# Shaping a minibinder against a Staphylococcus aureus protein

The target is an organic hydroperoxide resistance protein-like protein: MAIHYETKATNVGGRKGHVYTDDRALDIDIVSPAQADGKATNPEQLFAAGYASCFNGAFDLILKQNKVRDAHPEVTLTVRLEDDSDSESPKLSVSIDATIKNVISQEEAEKYLQMAHEFCPYSKATQGNINVDLNVNVVD

The starting design is a minibinder of 65 residues: DDREELERLLAILYRKGYFTEEDIRDNIALGDEDPITMRMVVDILRYYYDNPEAAAERAAARLAQ

Backbone model:
């Protein structure tokens, strides 16, 4: 089994603390949303940002491989921390909303979005565990 | 390695008539951008190798453009 990439992140203080990567590319305070002032983040924002970036990377690659030019895909992750009927602790749920320029049909866009979900490592990591809603809109 | 697998899958898909010479050049260029992208390109090509109906559909859609 080959490892293609490995990275590390360290948190001190938990949800009222600090997180950094070894290379300091991430180096940011963790605070509750009620106390955020636009300079800190939380675990749900980090998950949303990572997932959006990973998903749109897969989506963009699939579009390029299928010769879709000038697509300009944008992906928004909505991440919710909600009650889990099977546990006393909460669980995540996710909506993925993509937009793509009107250079392909809505049906083609939906097909490529589904492929992105199948190839995205974040989607694979959550498969069978959390609810993920997928939407794409072809826009002008 | 992943580059060798990329070239193998592209050659097969080309011989089957699903991928063109342009597809070969484009997929090599995409894979060579970085190792993580290379891995994902190989996985997508393997999907088309394992799913000839999808490969045929992709090829047909390109002819319609």
């Amino acid at each position: 089994m080959a490892i293609h990439y490995e990275t590390k992140a360290t948190n001190v203080g938990g949800r009222k603390g600090h997180v950094y990567t070894d290379d300091r590319a991430l180096d940011i305070d963790i605070v509750s949303p009620a106390q955020a002032d636009g300079k800190a983040t939380n675990p749900e924002q980090l998950f949303a940002a990572g997932y959006a970036s990973c998903f749109n990377g897969a989506f963009d690659l699939i579009l390029k491989q299928n010769k879709v030019r000038d697509a300009h895909p944008e992906v928004t992750l909505t991440v919710r921390l909600e009650d889990d009927s099977d546990s006393e602790s909460p669980k995540l749920s996710v909506s993925i909303d993509a937009t793509i320029k009107n250079v392909i049909s809505q049906e083609e866009a939906e097909k490529y979005l589904q492929m992105a979900h199948e190839f995205c490592p974040y989607s694979k990591a959550t498969q069978g565990n959390i609810n993920v809603d997928l939407n794409v809109n072809v826009v002008d | 390695d992943d580059r060798e697998e990329l070239e193998r899958l592209l050659a097969i898909l080309y011989r089957k008539g699903y991928f063109t010479e342009e597809d070969i050049r484009d997929n090599i260029a995409l894979g060579d951008e970085d190792p993580i992208t290379m891995r994902m390109v190989v996985d997508i090509l393997r999907y088309y190798y394992d799913n000839p109906e999808a490969a045929a559909e992709r090829a047909a859609a390109r002819l319609a453009q």

The site is mostly helical. Target Leu61, Ile62, Met115 and Phe119 offer hydrophobic surface, while Gln65, Asn66, Lys67 and Lys111 offer polar and charged groups. The binder meets them with its second, third and fourth helices. All structures and outcomes here are computed, not measured, and may be mistaken.

## Along helices 3 and 4

Trial 1. Binder Asp43, in helix 3, lies against target Phe119. What follows from the mutation Asp43 to Val?

Prediction: The design ranks worse, and the starting design remains the current lead. Valine seems a natural partner for an aromatic ring, but no reliable bound arrangement emerges, so contacts cannot explain the result.

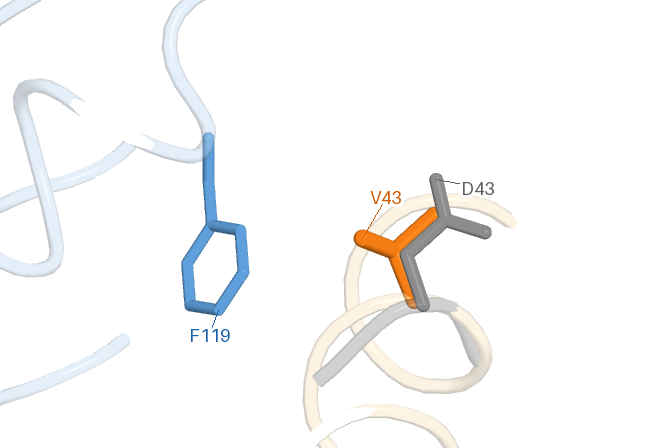
Asp43 to Val beside target Phe119, with the old side chain in gray, the new one in orange and the target's residues in blue. Each close-up shows one of several predicted models, with close polar atoms joined by dashes; the text follows the consensus of the predictions, so the two can differ.

Trial 2. In helix 4, binder Glu57 forms a salt bridge with target Lys111. What happens when Glu57 to Gln removes the charge?

Prediction: The rank is about the same, and the mutation is not kept. Gln57 only grazes Lys111. Elsewhere, binder Asp43 gains a salt bridge to target Lys124 and binder Ile44 reaches target Ile62, while binder Leu30 leaves target Lys64. These shifts may offset one another.

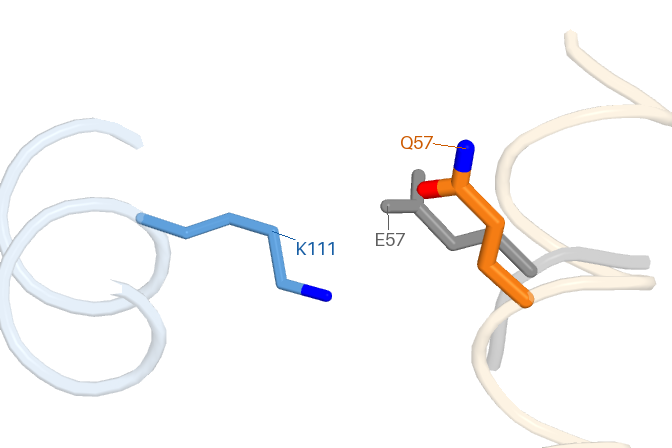
Glu57 to Gln, shown with target Lys111.

Trial 3. In helix 3, binder Ile44 rests on target Leu61, Gln65 and Phe119, and its neighbour Leu45 just brushes that glutamine. How do Ile44 to Met and Leu45 to Ser fare together?

Prediction: Expected affinity hardly changes, so the current lead stands. Met44 keeps the old partners and adds target Ile62, Ser45 stays marginal, and binder Asn27 settles against target Gln65. Position 44 seems able to accommodate another hydrophobic shape.

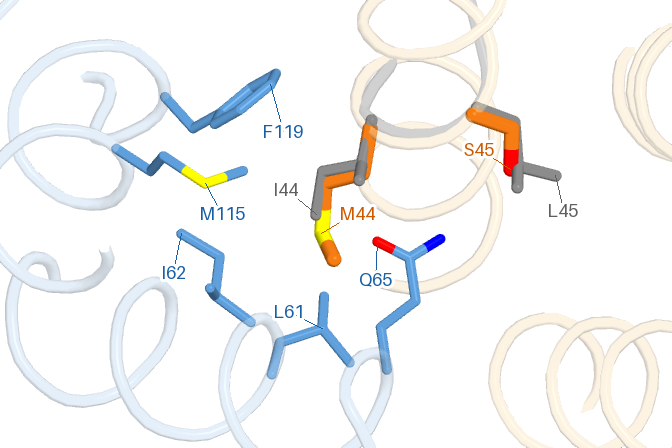
Ile44 to Met and Leu45 to Ser, with target Leu61, Ile62, Gln65, Met115 and Phe119.

Trial 4. Binder Tyr48, in helix 3, lightly touches target Gln65, Asn66 and Met115, while binder Glu57 pairs with target Lys111. What comes of Tyr48 to Thr with Glu57 to Asp?

Prediction: The pair is expected to reduce affinity and is dropped. The complex cannot be modelled with confidence. Since position 57 tolerates glutamine, losing the aromatic ring is a plausible cause, but the shorter aspartate could also matter.

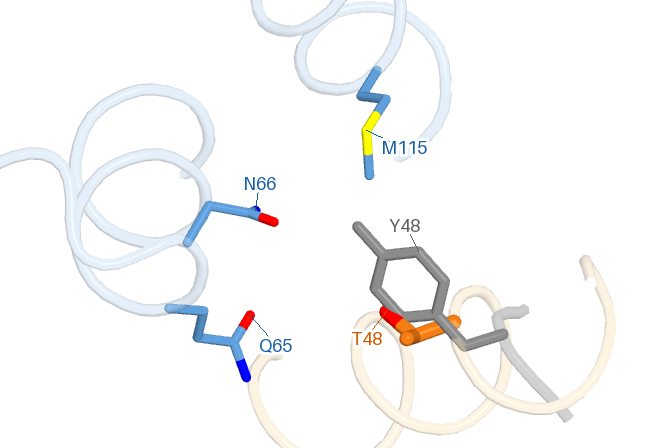
Tyr48 to Thr, near target Gln65, Asn66 and Met115.

## The target's stretch from Leu61 to Lys67

Trial 5. Binder Asp26, in helix 2, lies against target Lys67 and makes a salt bridge with it. Where does Asp26 to Leu leave the design?

Prediction: It ranks better and becomes the current lead. Leu26 contacts target Gln65 and Lys67, and binder Ile44 gains target Ile62. Lysine and glutamine have hydrocarbon stems that a leucine can cover. With binder Glu22 and Asp23 already pairing with Lys67, nonpolar packing may be worth more than another acid.

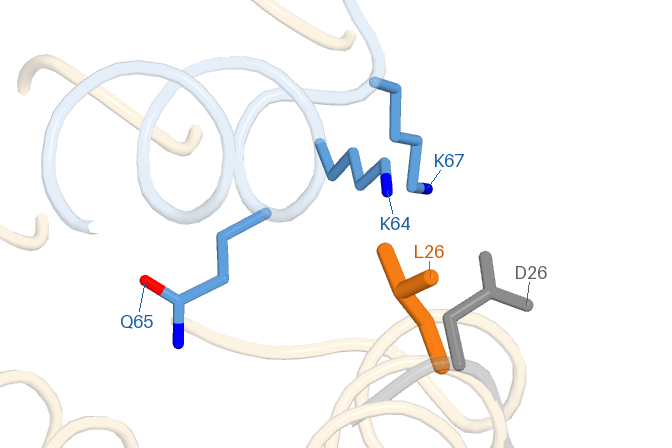
Asp26 to Leu, with target Lys64, Gln65 and Lys67.

Trial 6. Binder Thr37, in helix 3, touches target Leu61. What does Thr37 to Gln do?

Prediction: The rank scarcely moves, and the current lead keeps threonine. Gln37 also touches Leu61, suggesting that either side chain can supply this contact. Farther away, binder Arg62 loses its packing and backbone hydrogen bond with target Asn66.

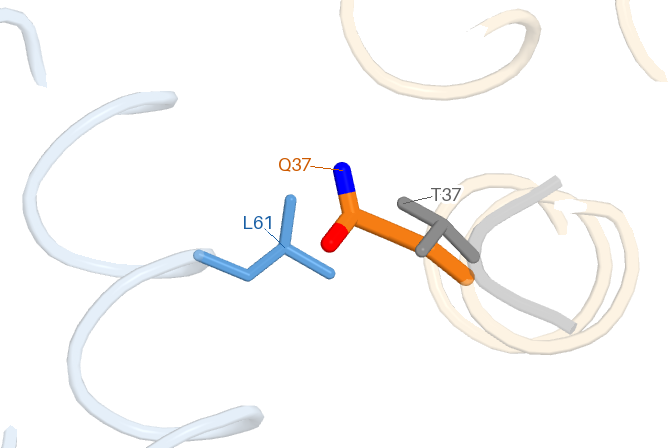
Thr37 to Gln, beside target Leu61.

Trial 7. Binder Arg58, in helix 4, donates a hydrogen bond to the backbone of target Gln65 and leans on target Asn66. What is the effect of Arg58 to Ser?

Prediction: This mutation is expected to enhance affinity, and it joins the current lead. Ser58 hydrogen bonds to Asn66, and the binder's own Gln65 reaches target Lys67. Binder Ile44 loses target Leu61, and binder Arg62 loses its bond to the Asn66 backbone. A short hydroxyl side chain may engage this polar spot at less cost than ordering a flexible arginine.

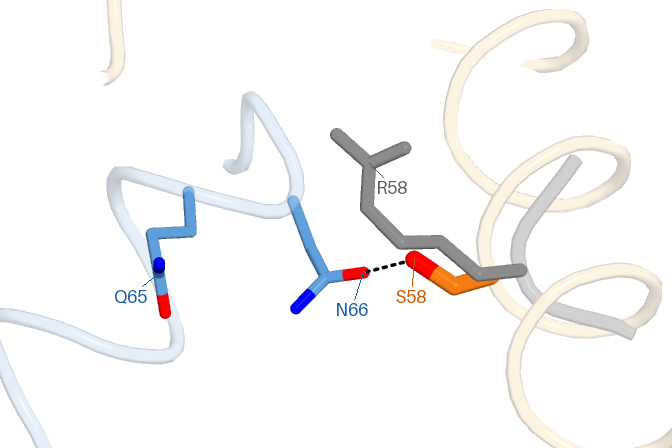
Arg58 to Ser, with target Gln65 and Asn66.

Trial 8. Binder Thr37 contacts target Leu61, and binder Ser58 now bonds to target Asn66. How does Thr37 to Gln combine with Ser58 to Phe?

Prediction: The design ranks roughly level, and neither mutation is kept. Gln37 stays on Leu61, while Phe58 packs against Asn66, perhaps making up for the missing hydrogen bond. Target Lys67 loses its salt bridge with binder Glu22 and its contact with binder Gln65, and binder Arg62 leaves Asn66. Small size is apparently not essential at position 58.

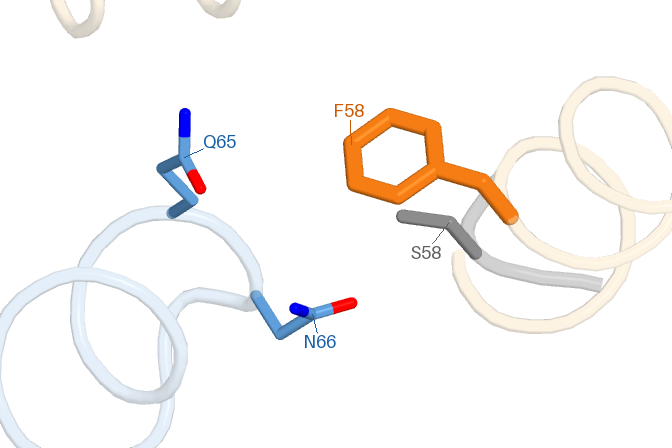
Ser58 to Phe, with target Gln65 and Asn66.

Trial 9. Binder Asp23, in helix 2, forms a salt bridge with target Lys67, and binder Arg39, in helix 3, rests on target His4. What about Asp23 to Trp together with Arg39 to Leu?

Prediction: The design ranks far worse and is discarded. It yields no dependable bound structure. Replacing charged residues with hydrophobic ones may remove useful polar interactions, but neither mutation can be blamed individually.

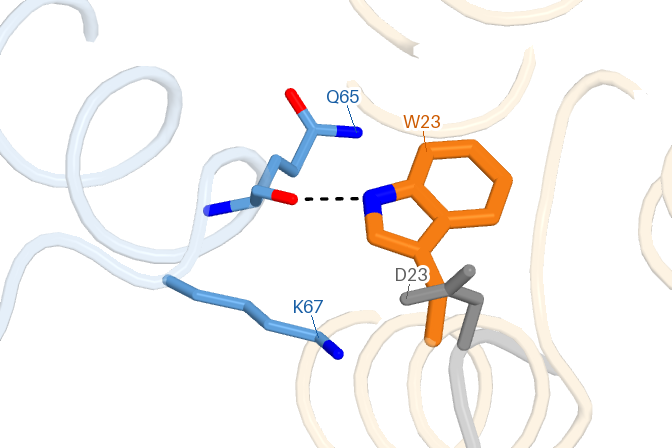
Asp23 to Trp, near target Gln65 and Lys67.

Trial 10. Binder Thr37 still sits on target Leu61, whereas binder Leu63, in helix 4, has no lasting contact with the target. What results from Thr37 to Gln plus Leu63 to Ala?

Prediction: The pair ranks slightly better, and both mutations enter the current lead. Gln37 retains Leu61, and Ala63 finds no steady partner. The contacts do not explain this small gain, and Gln37 alone makes little difference in the earlier design of trial 6.

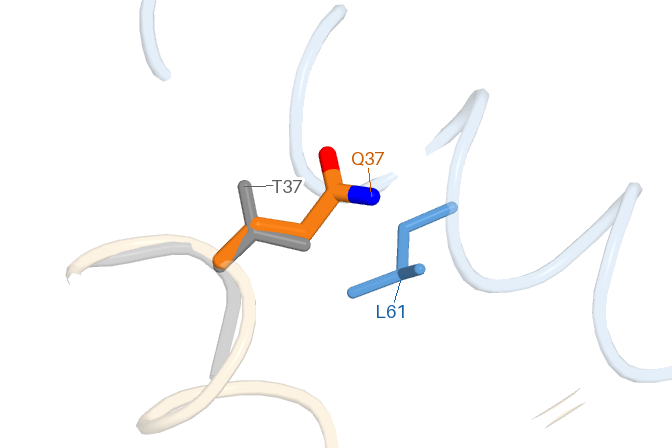
Thr37 to Gln, shown with target Leu61.

Trial 11. Binder Val41, in helix 3, also meets target Leu61. How does the interface respond to Val41 to Phe?

Prediction: The mutation is expected to reduce affinity sharply, so valine stays. Phe41 touches target Leu61 and Gln65, and binder Asp2 gains a hydrogen bond to target His4. However, binder Leu30, Met40 and Ile44 lose target Gln65, Leu61 and Ile62, respectively. The bulky ring probably disturbs its neighbours' packing.

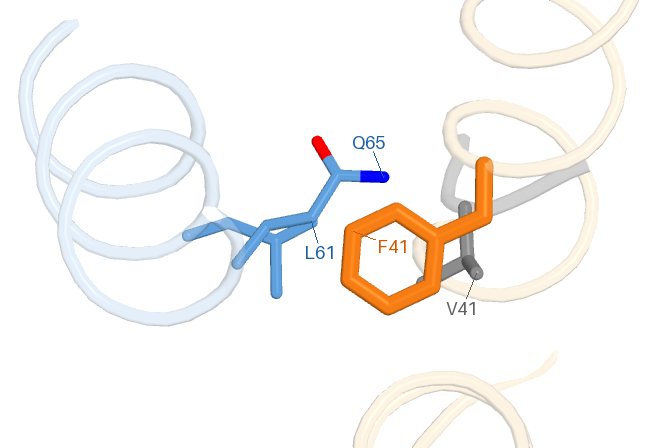
Val41 to Phe, with target Leu61 and Gln65.

Trial 12. Binder Leu30, in helix 2, spans target Leu61, Lys64 and Gln65. Does Leu30 to Ile, an exchange of isomers, matter?

Prediction: The design ranks worse, and leucine is retained. Ile30 has the same partners, so the contacts offer no explanation. Branching closer to the backbone may suit the helix or the local surface less well.

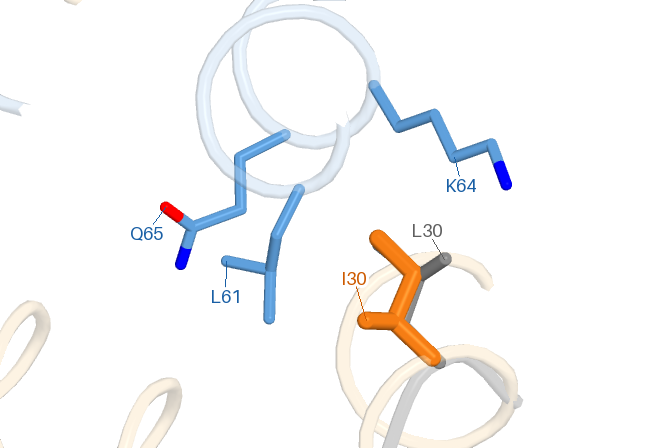
Leu30 to Ile, with target Leu61, Lys64 and Gln65.

Trial 13. Binder Lys16, in helix 1, makes no consistent target contact, and binder Ser58 hydrogen bonds to target Asn66. What do Lys16 to Arg and Ser58 to Trp bring?

Prediction: Together they rank far worse, leaving the current lead unchanged. Arg16 remains without a steady partner, and Trp58 still bonds to Asn66. Binder Asp2, Met40 and Arg62 gain interactions with target His4, Pro121 and Asn66, respectively, but binder Tyr47 loses target Met115. Tryptophan may be too large for a space that accepts phenylalanine, although its effect is not isolated.

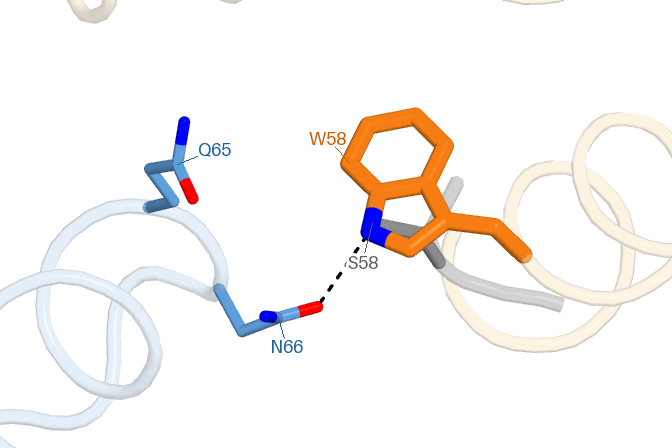
Ser58 to Trp, with target Gln65 and Asn66.

## From target Lys67 across to Met115

Trial 14. The binder's terminal residue, Gln65, lies in a loop against target Lys67. What changes with Gln65 to Ile?

Prediction: Expected affinity is much the same, and glutamine stays. Ile65 contacts target Val68 instead, and binder Met40 picks up target Pro121. The chain end seems to trade one contact for another of similar worth.

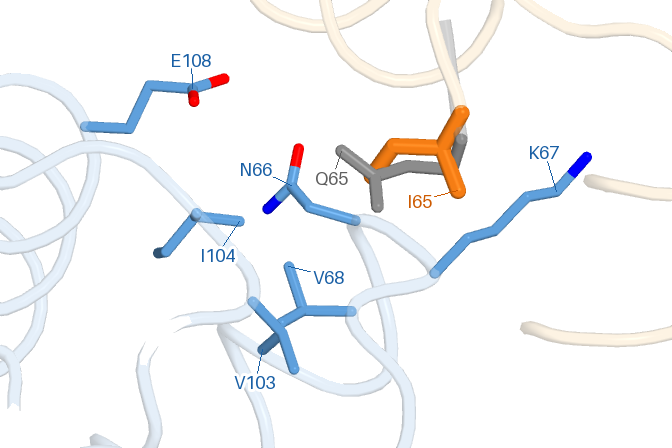
Binder Gln65 to Ile, with target Asn66, Lys67, Val68, Val103, Ile104 and Glu108.

Trial 15. In helix 3 of the current lead, Gln37 touches target Leu61 and Tyr48 rests on target Met115. How do Gln37 to Thr and Tyr48 to Phe perform?

Prediction: The combination ranks worse and is set aside. Both positions keep their partners, while binder Asp2 bonds to target His4 and binder Arg62 loses target Lys67. The tyrosine hydroxyl may matter, but so may the return to threonine.

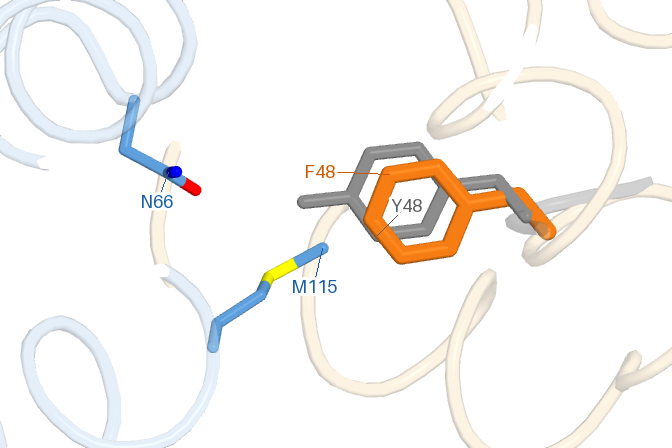
Tyr48 to Phe, with target Asn66 and Met115.

Trial 16. Binder Ala61, in helix 4, only skims target Glu108 and Tyr112. What does the longer side chain of Ala61 to Met do?

Prediction: The rank is essentially unchanged, so alanine remains. Met61 lies against target Glu108, Lys111 and Tyr112. Binder Glu57 adds packing with Lys111 and binder Gln65 bonds to Glu108, while binder Arg62 leaves target Lys67. Covering this charged patch may cost about as much as it returns.

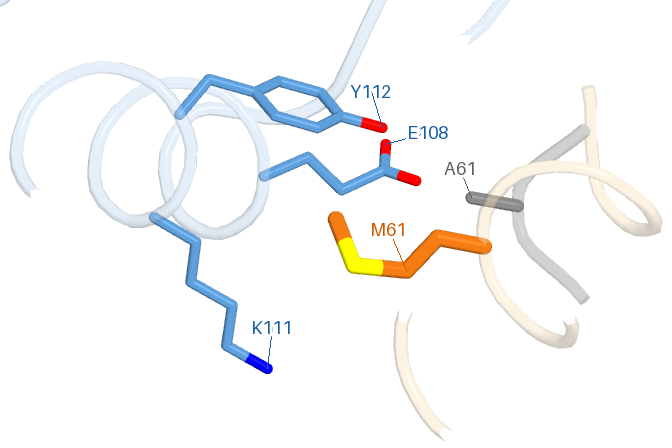
Ala61 to Met, with target Glu108, Lys111 and Tyr112.

## The whole interface

The best design overall comes from trial 10 and carries Asp26 to Leu, Thr37 to Gln, Arg58 to Ser and Leu63 to Ala. It ranks far better than the start, and its interface is predicted with moderate confidence.

Its sequence is: DDREELERLLAILYRKGYFTEEDIRLNIALGDEDPIQMRMVVDILRYYYDNPEAAAESAAARAAQ

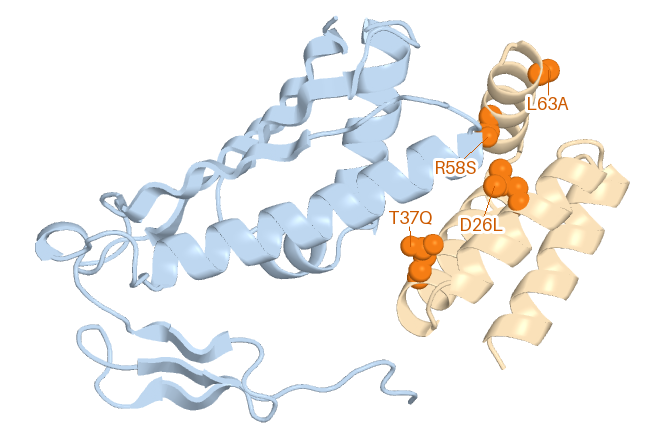
The final complex, with the target in pale blue, the binder in pale orange and the side chains that differ from the start as orange spheres.

What does this target want from a binder? The predictions favor a closely fitted hydrophobic centre, with binder Leu30, Met40 and Val41 around target Leu61, and binder Ile44, Tyr47 and Tyr48 over the patch formed by target Ile62, Met115 and Phe119. Shape counts: leucine is preferred to isoleucine at position 30, and valine strongly to phenylalanine at 41.

Around target Gln65, Asn66 and Lys67, they favor mixed chemistry: leucine at binder position 26, alongside acids at 22 and 23, with hydrogen bonds from Asn27 and Ser58. Binder positions 57, 61 and 65 allow some latitude.

They disfavor valine in place of binder Asp43. Less certainly, because the mutations come in pairs, they disfavor tryptophan at 58, replacing Tyr48, and making positions 23 and 39 hydrophobic. Added contacts alone do not raise predicted affinity, particularly when the central packing gives way.